The nanobody covered a mostly helical surface of its target, a polymerase nucleotidyl transferase domain-containing protein from an unclassified member of the Bacteroidota. Aromatic and other nonpolar side chains lay exposed there, with charged and polar ones around them.

The target sequence, possibly a single domain of that protein, was: MLNKQKIFQILLSNNENLKEFGIKKIGLFGSFTRNEQTTNSDIDFLIEFLPGRKTFDNYMDLYFYLKTLFNKEIDLKTVKSLPLNRNFTKTVLNEVEYATL

The starting nanobody, 126 residues long, was: DVQLVESGGGLVQAGGSLRLSCAASGFTFSDYAMYWGRQAPGKGREWVSGIFKGGRIKAYASSVKGRFTISRDNAKNTLYLQMNNLKPEDTALYYCVKILEFYFLSNGKISAYEYWGQGTQVTVSS

In silico complex, binder last:
């Protein structure tokens, strides 16, 4: 069964491709980070792009890249897309674990 | 009128190899990422591999990485999947896939309209 450790292993083994998308940081949050995932759980990623690399096409290509790697539904968020002054945002930022790429 | 026609499937012994082809028409092939998907008997569809516009970036599901190689020939409008070290669990109907359109759902999540071809059967015997 897919878990946090396997997700990070897969991300590390695909590091060069992830860098080609212009990713500065990729982090995991949500049920996989808390080890509360089920077989139907989405994988929640928090992405930071390098300056000038956040485009609609690049974001969508990255979404399907990750979807192909994991064969799961992907929730792909950026730090700037998180709502300000919300409990959700505080929870995400407290629990996020970043891959060492 | 997108058209994707898969071929190259068949019956093969475990450990064997097959090469799948997908002839594409009705769109500018070189402008799009292309994917292989599959559906095993009694199971849902799953992604197998993807190849991006320039052909440089390739994605593989963990179950096939190291055994399958995706490639494309943009001059021939053709997508390929080289499948080596085939296992019985690779038995499935294999589809060439194009994403037609992305859209955002009301909850902000991404969804897509996907075009899946007719499929080509791969059967791996033990």
């Amino acid at each position: 069964m897919l878990n946090k450790q396997k997700i990070f292993q897969i991300l590390l083994s695909n590091n060069e491709n992830l860098k080609e998308f212009g990713i500065k940081k990729i982090g995991l949050f949500g049920s996989f980070t808390r080890n509360e995932q089920t077989t139907n759980s989405d994988i929640d990623f928090l992405i930071e792009f390098l300056p000038g690399r956040k485009t609609f096409d690049n974001y969508m290509d990255l979404y399907f890249y990750l979807k192909t790697l994991f064969n799961k539904e992907i929730d792909l968020k950026t730090v700037k897309s998180l709502p300000l002054n919300r409990n959700f945002t505080k929870t995400v930022l407290n629990e996020v674990e970043y891959a060492t790429l | 009128d997108v058209q994707l026609v898969e071929s190259g499937g068949g019956l093969v012994q475990a450990g064997g190899s097959l090469r799948l082809s997908c002839a594409a028409s009705g769109f500018t092939f070189s402008d799009y990422a292309m994917y292989w998907g599959r559906q095993a008997p009694g199971k849902g569809r799953e992604w197998v591999s993807g190849i991006f516009k320039g052909g440089r970036i390739k994605a593989y599901a963990s179950s096939v990485k190291g055994r399958f190689t995706i490639s494309r020939d943009n001059a021939k409008n053709t997508l390929y999947l080289q499948m080596n070290n085939l296992k019985p669990e690779d038995t499935a109907l294999y589809y060439c896939v194009k994403i037609l359109e992305f859209y955002f759902l009301s909850n902000g999540k991404i969804s897509a309209y996907e075009y899946w071809g007719q499929g080509t059967q791969v059967t791996v015997s033990s």

Residues are numbered sequentially along each chain, with no antibody numbering scheme. Every structure and binding effect described here came from computation, and none was measured.

One helical stretch of the target presented Phe56, Tyr59, Met60, Tyr63, Phe64, Tyr65 and Thr68, and another presented Asn17, Glu20 and Phe21. The binder's CDR3 lay along the first, its CDR2 spanned both, and CDR1 and the framework added further contacts. Each round made one swap in the baseline, the best design up to that point.

## Round 1: F102G

Under F102G, predicted binding was severely impaired. The binder's Phe102, in CDR3, had packed against the target's Met60 and Phe64, and with glycine there the complex could not be modelled with confidence. Glycine has no side chain and makes a loop more flexible, so the swap probably both uncovered a nonpolar patch and loosened CDR3. The baseline stayed as it was.

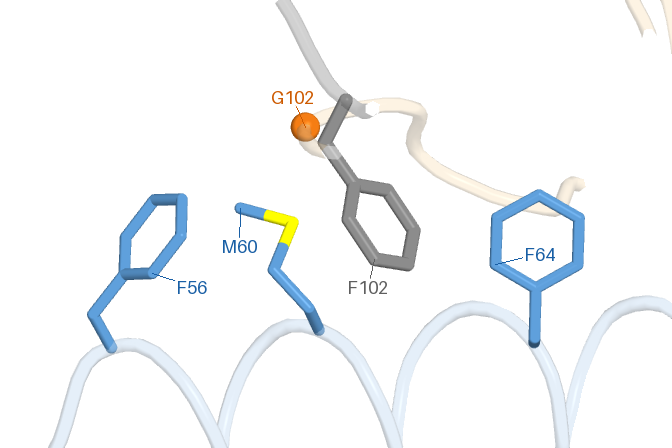
F102G laid onto the earlier pose, with the old side chain in gray, the new residue in orange and the target's Phe56, Met60 and Phe64 in blue. These views use one predicted model apiece and draw its polar contacts as dashes; a bond that most other predictions lack is treated as absent in the text.

## Round 2: I99S

The computed effect of I99S was strongly unfavorable for binding. Ile99, in the binder's CDR3, had rested against the target's Phe64, while the serine variant had no reliable placement. A small polar side chain was probably a poor substitute for a branched hydrocarbon beside that ring. Isoleucine was kept.

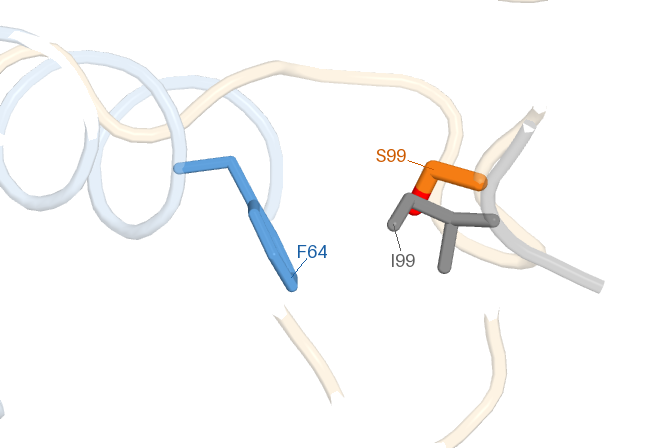
I99S overlaid on the earlier pose, beside the target's Phe64.

## Round 3: F102R

Next came F102R, which was predicted to hurt binding badly. The binder's contacts from Phe102 to the target's Met60 and Phe64 gave way to an uncertain pose. Arginine has plenty of bulk, but its charged tip is costly to bury, which suggested that the site needed nonpolar character. The swap was dropped.

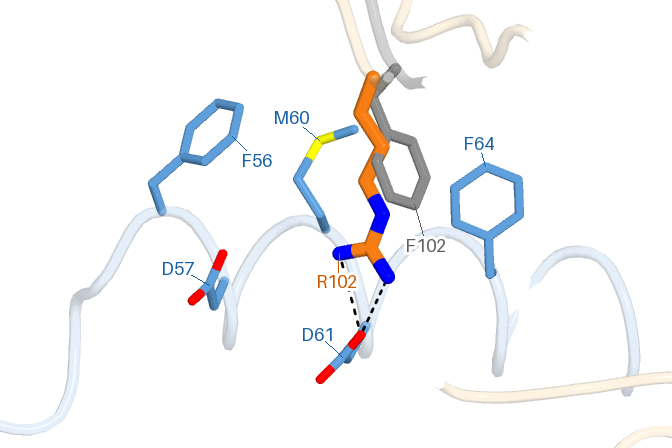
F102R near the target's Phe56, Asp57, Met60, Asp61 and Phe64.

## Round 4: I57H

Applied to the baseline, I57H heavily disfavored modelled binding. The binder's Ile57, in CDR2, had nestled among the target's Asn17, Glu20, Phe21 and Tyr65, bridging the two helical stretches. No dependable complex emerged with histidine, whose flat, polar ring may have fitted this niche poorly. The baseline was unchanged.

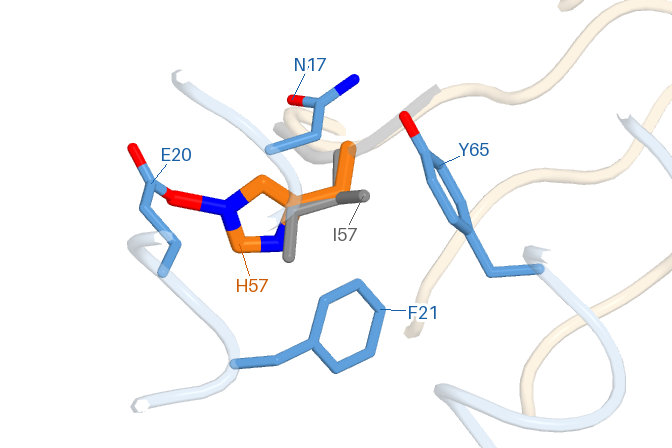
I57H among the target's Asn17, Glu20, Phe21 and Tyr65.

## Round 5: F52E

Binding under F52E was predicted to be much weaker. Phe52, in the binder's CDR2, had lain against the target's Asp61 and Tyr65, and the variant's position on the target was unresolved. Glutamate removed an aromatic partner for the tyrosine and would have brought negative charge close to the aspartate, both plausible penalties. Phenylalanine remained.

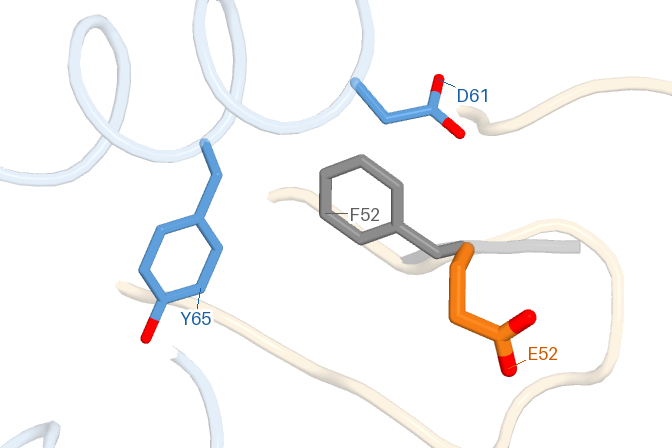
F52E superimposed on the earlier pose, with the target's Asp61 and Tyr65.

## Round 6: Y35Q

For Y35Q, the predicted effect on binding was sharply unfavorable. The binder's Tyr35, in CDR1, had packed against the target's Phe64, and glutamine left no trustworthy pose. A flexible amide probably could not replace the broad surface that one aromatic ring offers another. The swap was set aside.

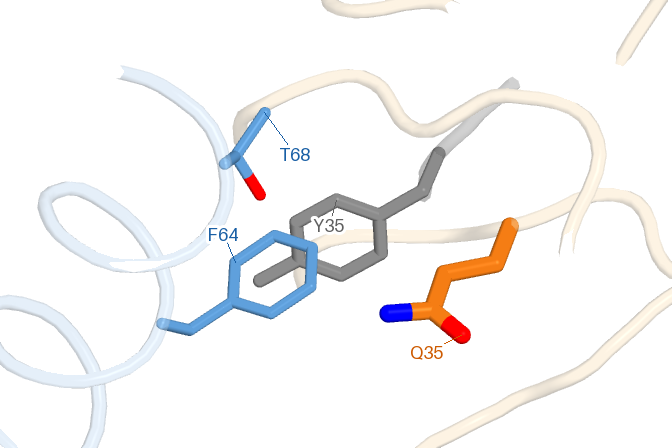
Y35Q beside the target's Phe64 and Thr68.

## Round 7: I57W

This round brought I57W, and it greatly hurt computed binding. Where the binder's Ile57 had fitted among the target's Asn17, Glu20, Phe21 and Tyr65, tryptophan yielded no convincing arrangement. Together with the histidine result, this suggested that shape mattered here: even a largely nonpolar ring did not replace the compact, branched chain. Isoleucine stayed.

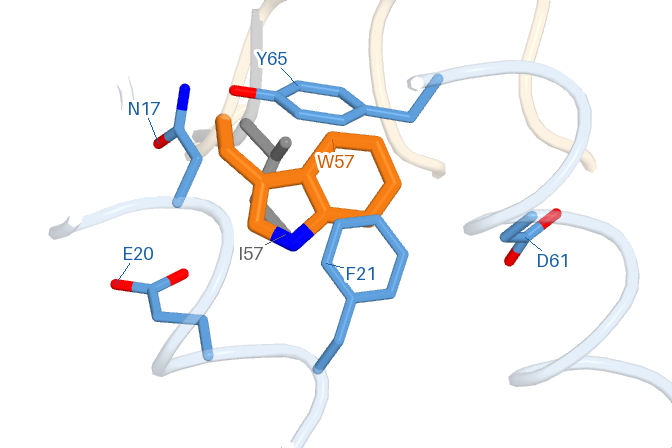
I57W with the target's Asn17, Glu20, Phe21, Asp61 and Tyr65.

## Round 8: K58W

On the same baseline, K58W strongly disfavored predicted binding. Lys58, in the binder's CDR2, had made a backbone hydrogen bond to the target's Asn17, and the variant could not be placed reliably. Tryptophan has the same backbone groups, so that contact alone did not explain the loss, though the bulky ring may have disturbed the loop. Lysine was retained.

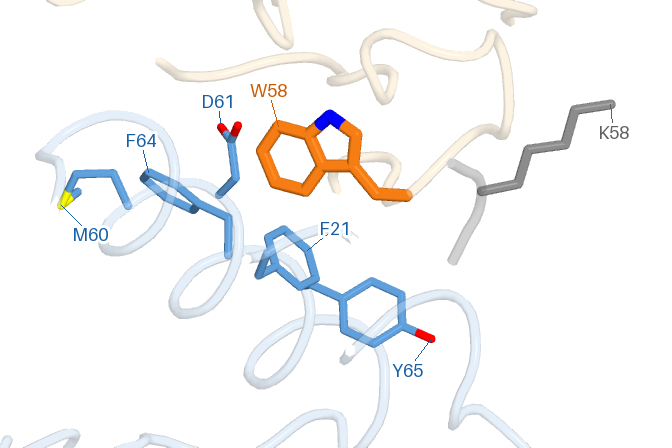
K58W shown with the target's Phe21, Met60, Asp61, Phe64 and Tyr65.

## Round 9: L105E

Under L105E, predicted binding was improved. Neither leucine nor glutamate at this position in the binder's CDR3 touched the target consistently, so the contacts did not account for the gain. Glutamate is more at home in water and may have suited this part of the loop better, but that was conjecture. The variant became the baseline.

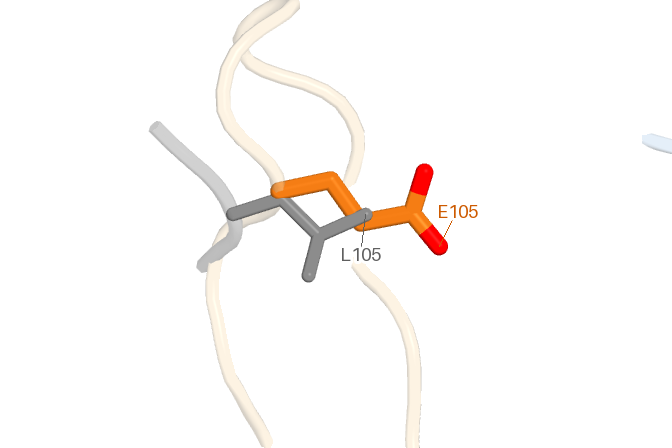
L105E, with no target residue near enough to be drawn.

## Round 10: I99R

The modelled effect of I99R was very unfavorable for binding. The packing of the binder's Ile99 on the target's Phe64 was replaced by a pose too uncertain to interpret. Small, polar serine and long, charged arginine had now both fared badly, pointing to a need for a nonpolar side chain of moderate size. The baseline kept isoleucine.

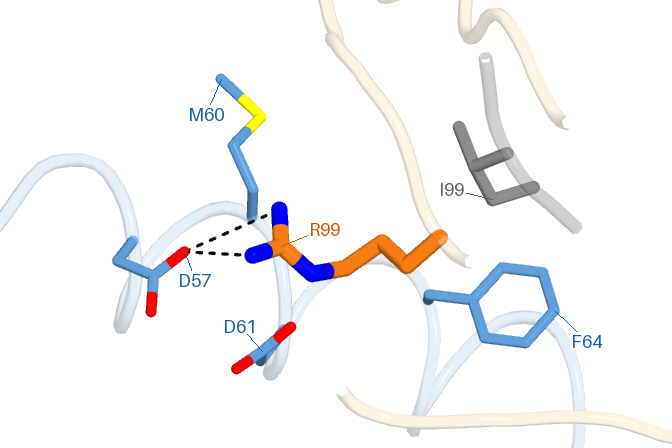
I99R near the target's Asp57, Met60, Asp61 and Phe64.

## Round 11: F102V

Next came F102V, which was predicted to help binding. The binder's Val102 packed against the target's Met60 and Phe64, just as phenylalanine had, so an aromatic ring was not required. Valine supplies the nonpolar surface that glycine lacks without the charge of arginine. It may have fitted more comfortably than phenylalanine, although the unchanged partners did not reveal why it did better. The swap joined L105E in the baseline.

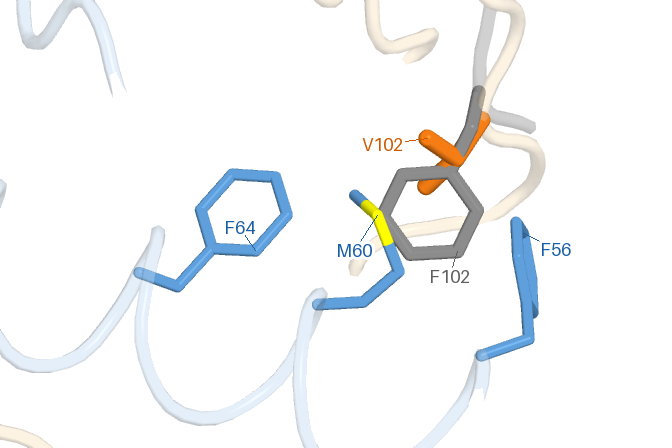
F102V beside the target's Phe56, Met60 and Phe64.

## Round 12: F104L

Applied to the new baseline, F104L was roughly neutral for predicted binding. The binder's Phe104, in CDR3, had by then been lying against the target's Phe56, Tyr59 and Met60, whereas the shorter leucine made no persistent contact. Losing that packing at so little cost suggested that it contributed little, a reminder that a visible contact need not be an important one. With no clear gain, phenylalanine stayed.

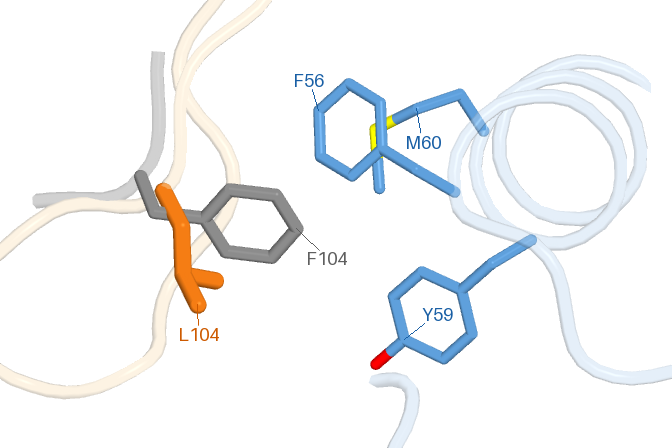
F104L with the target's Phe56, Tyr59 and Met60.

## Round 13: A59L

Computed binding under A59L was greatly impaired. Ala59, in the binder's CDR2, had sat against the target's Tyr65 and Thr68, and the leucine variant found no well-defined pose. Both side chains are nonpolar, so size was the likely problem: the surfaces probably met too closely to admit much more than a methyl group. Alanine was kept.

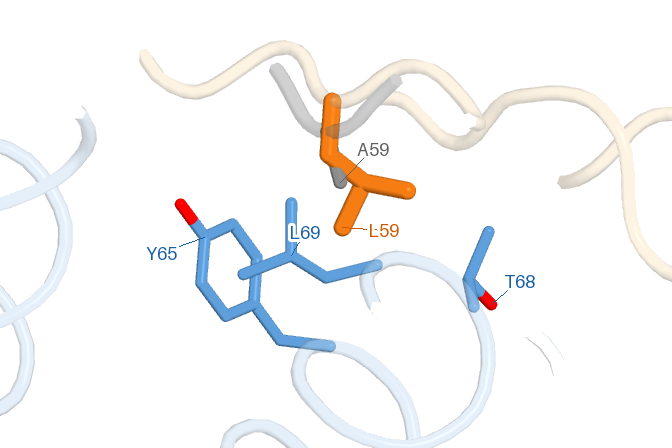
A59L next to the target's Tyr65, Thr68 and Leu69.

## Round 14: I57H

I57H was tried again on the updated baseline, and its predicted effect was strongly unfavorable. The binder's Ile57 had still been packing among the target's Asn17, Glu20, Phe21 and Tyr65, and histidine again left the complex uncertain. The CDR3 changes had apparently done nothing to relax this CDR2 preference, and the swap was discarded.

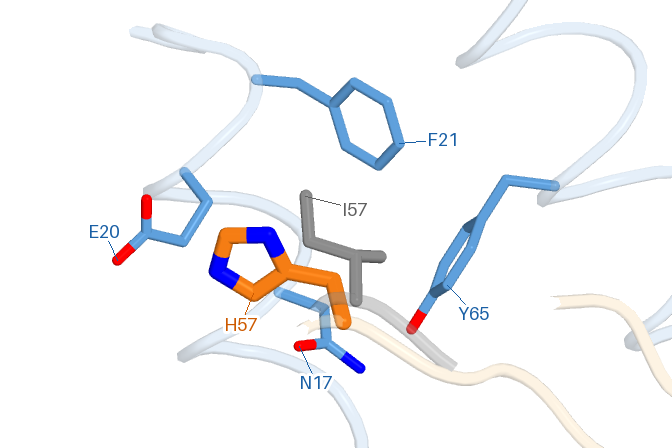
I57H laid over the earlier pose, among the target's Asn17, Glu20, Phe21 and Tyr65.

## Round 15: Y35S

This round brought Y35S, which hurt modelled binding severely. The binder lost the Tyr35 ring that had met the target's Phe64, and no credible pose was found. Serine, like tyrosine, carries a hydroxyl, so this result and the glutamine one together implied that the ring was the valuable part. The baseline did not change.

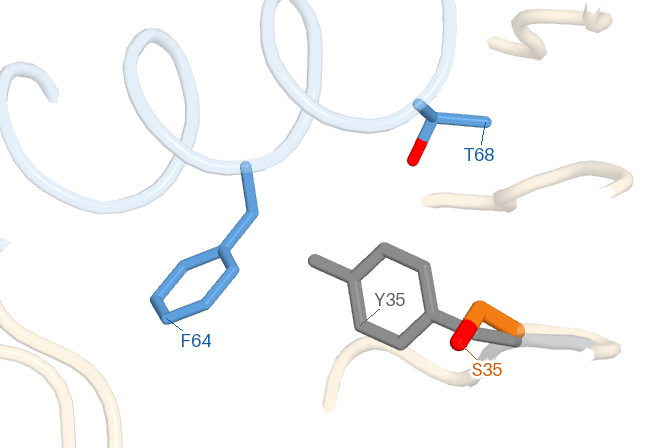
Y35S overlaid on the earlier pose, with the target's Phe64 and Thr68.

## Round 16: Y35F

Applied to the baseline, Y35F favored predicted binding. The binder's Phe35 packed against the target's Phe64 as tyrosine had, with only the hydroxyl missing. That group had shown no hydrogen bond to the target, and burying an unpaired polar group is costly, which may explain the gain. The swap was carried forward.

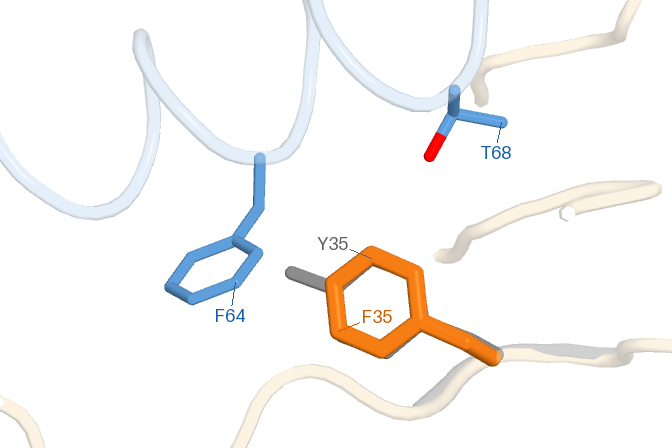
Y35F beside the target's Phe64 and Thr68.

## Round 17: G50R

Under G50R, predicted binding was heavily impaired. Gly50, in the binder's CDR2, had only grazed the target's Thr68, while arginine packed against Phe64 and Thr68 and formed a salt bridge with Asp61. The target's Phe21 also changed partners, losing the binder's Ile57 and gaining its Phe52. That shift suggested that the large side chain had pushed CDR2 out of its preferred seat, at a cost the new contacts could not repay. Glycine remained.

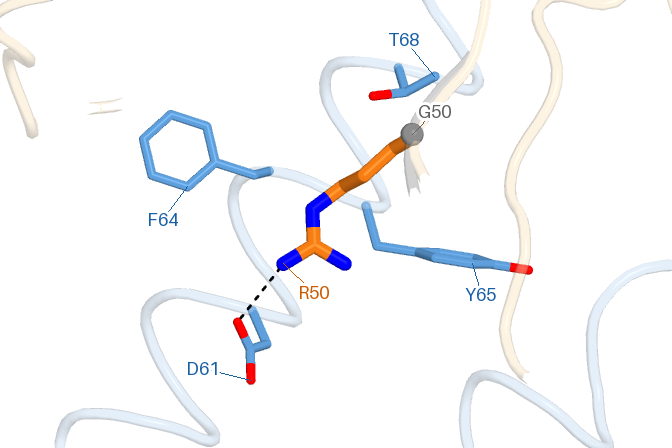
G50R among the target's Asp61, Phe64, Tyr65 and Thr68.

## Round 18: F52Y

The computed effect of F52Y was unfavorable for binding. The binder's Tyr52 kept phenylalanine's packing on the target's Asp61 and Tyr65, added hydrogen bonds to their backbone, and reached Phe21. These extra contacts did not explain the decline, though the new bonds may not have offset the cost of taking the hydroxyl out of water. Keeping the ring was less damaging than glutamate had been, but the baseline retained phenylalanine.

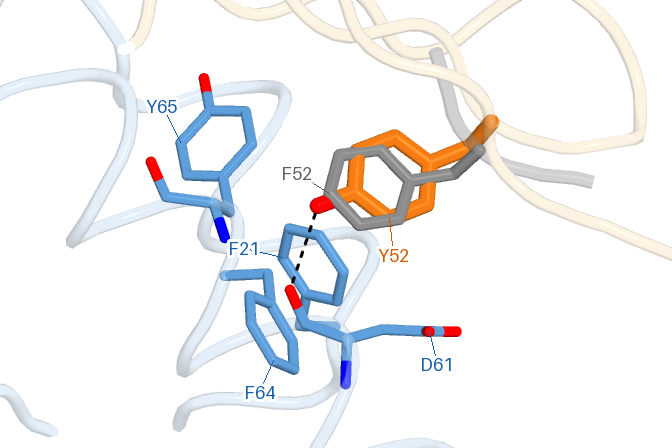
F52Y with the target's Phe21, Asp61, Phe64 and Tyr65.

## What the target favored

The best design combined Y35F, F102V and L105E. It was predicted to bind far better than the starting nanobody, and its interface was modelled with confidence.

Its sequence was: DVQLVESGGGLVQAGGSLRLSCAASGFTFSDYAMFWGRQAPGKGREWVSGIFKGGRIKAYASSVKGRFTISRDNAKNTLYLQMNNLKPEDTALYYCVKILEVYFESNGKISAYEYWGQGTQVTVSS

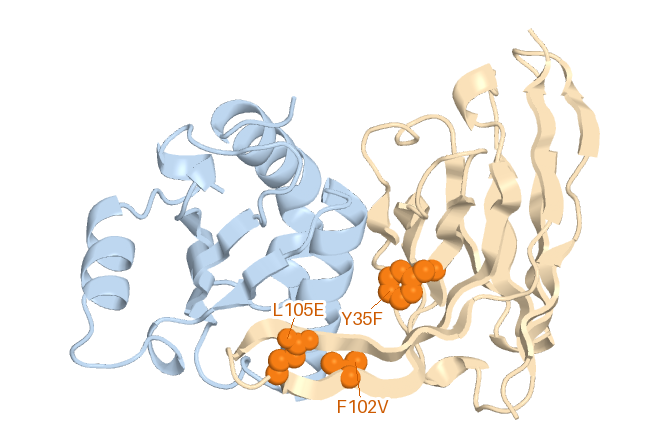
The whole final complex, with the target in pale blue, the binder in pale orange and the side chains that differ from the start as orange spheres.

The predictions favored a close, nonpolar cover over the target's Phe64 and Met60. On the binder, that meant an aromatic ring at position 35, best without a hydroxyl, isoleucine at 99 and a compact hydrophobic side chain at 102. Around the target's Phe21, Tyr65 and Thr68, they favored the binder's phenylalanine at 52, branched isoleucine at 57 and very small residues at 50 and 59, with lysine preferred to tryptophan at 58. Binder position 104 tolerated leucine, and 105 did better with glutamate despite having no lasting contact.

Other binder contacts persisted but were never tested: Trp47 against the target's Lys67, Thr68 and Asn71, Ile110 against Tyr59, Met60 and Tyr63, and Ala112 against Phe64. The same held for the salt bridges from the binder's Arg56 to the target's Glu20 and from its Lys109 to the target's Asp42.

Above all, the predictions argued against stripping away the nonpolar cover, putting polar or charged groups into it, or crowding CDR2 with larger side chains, even when these offered a new salt bridge or hydrogen bond.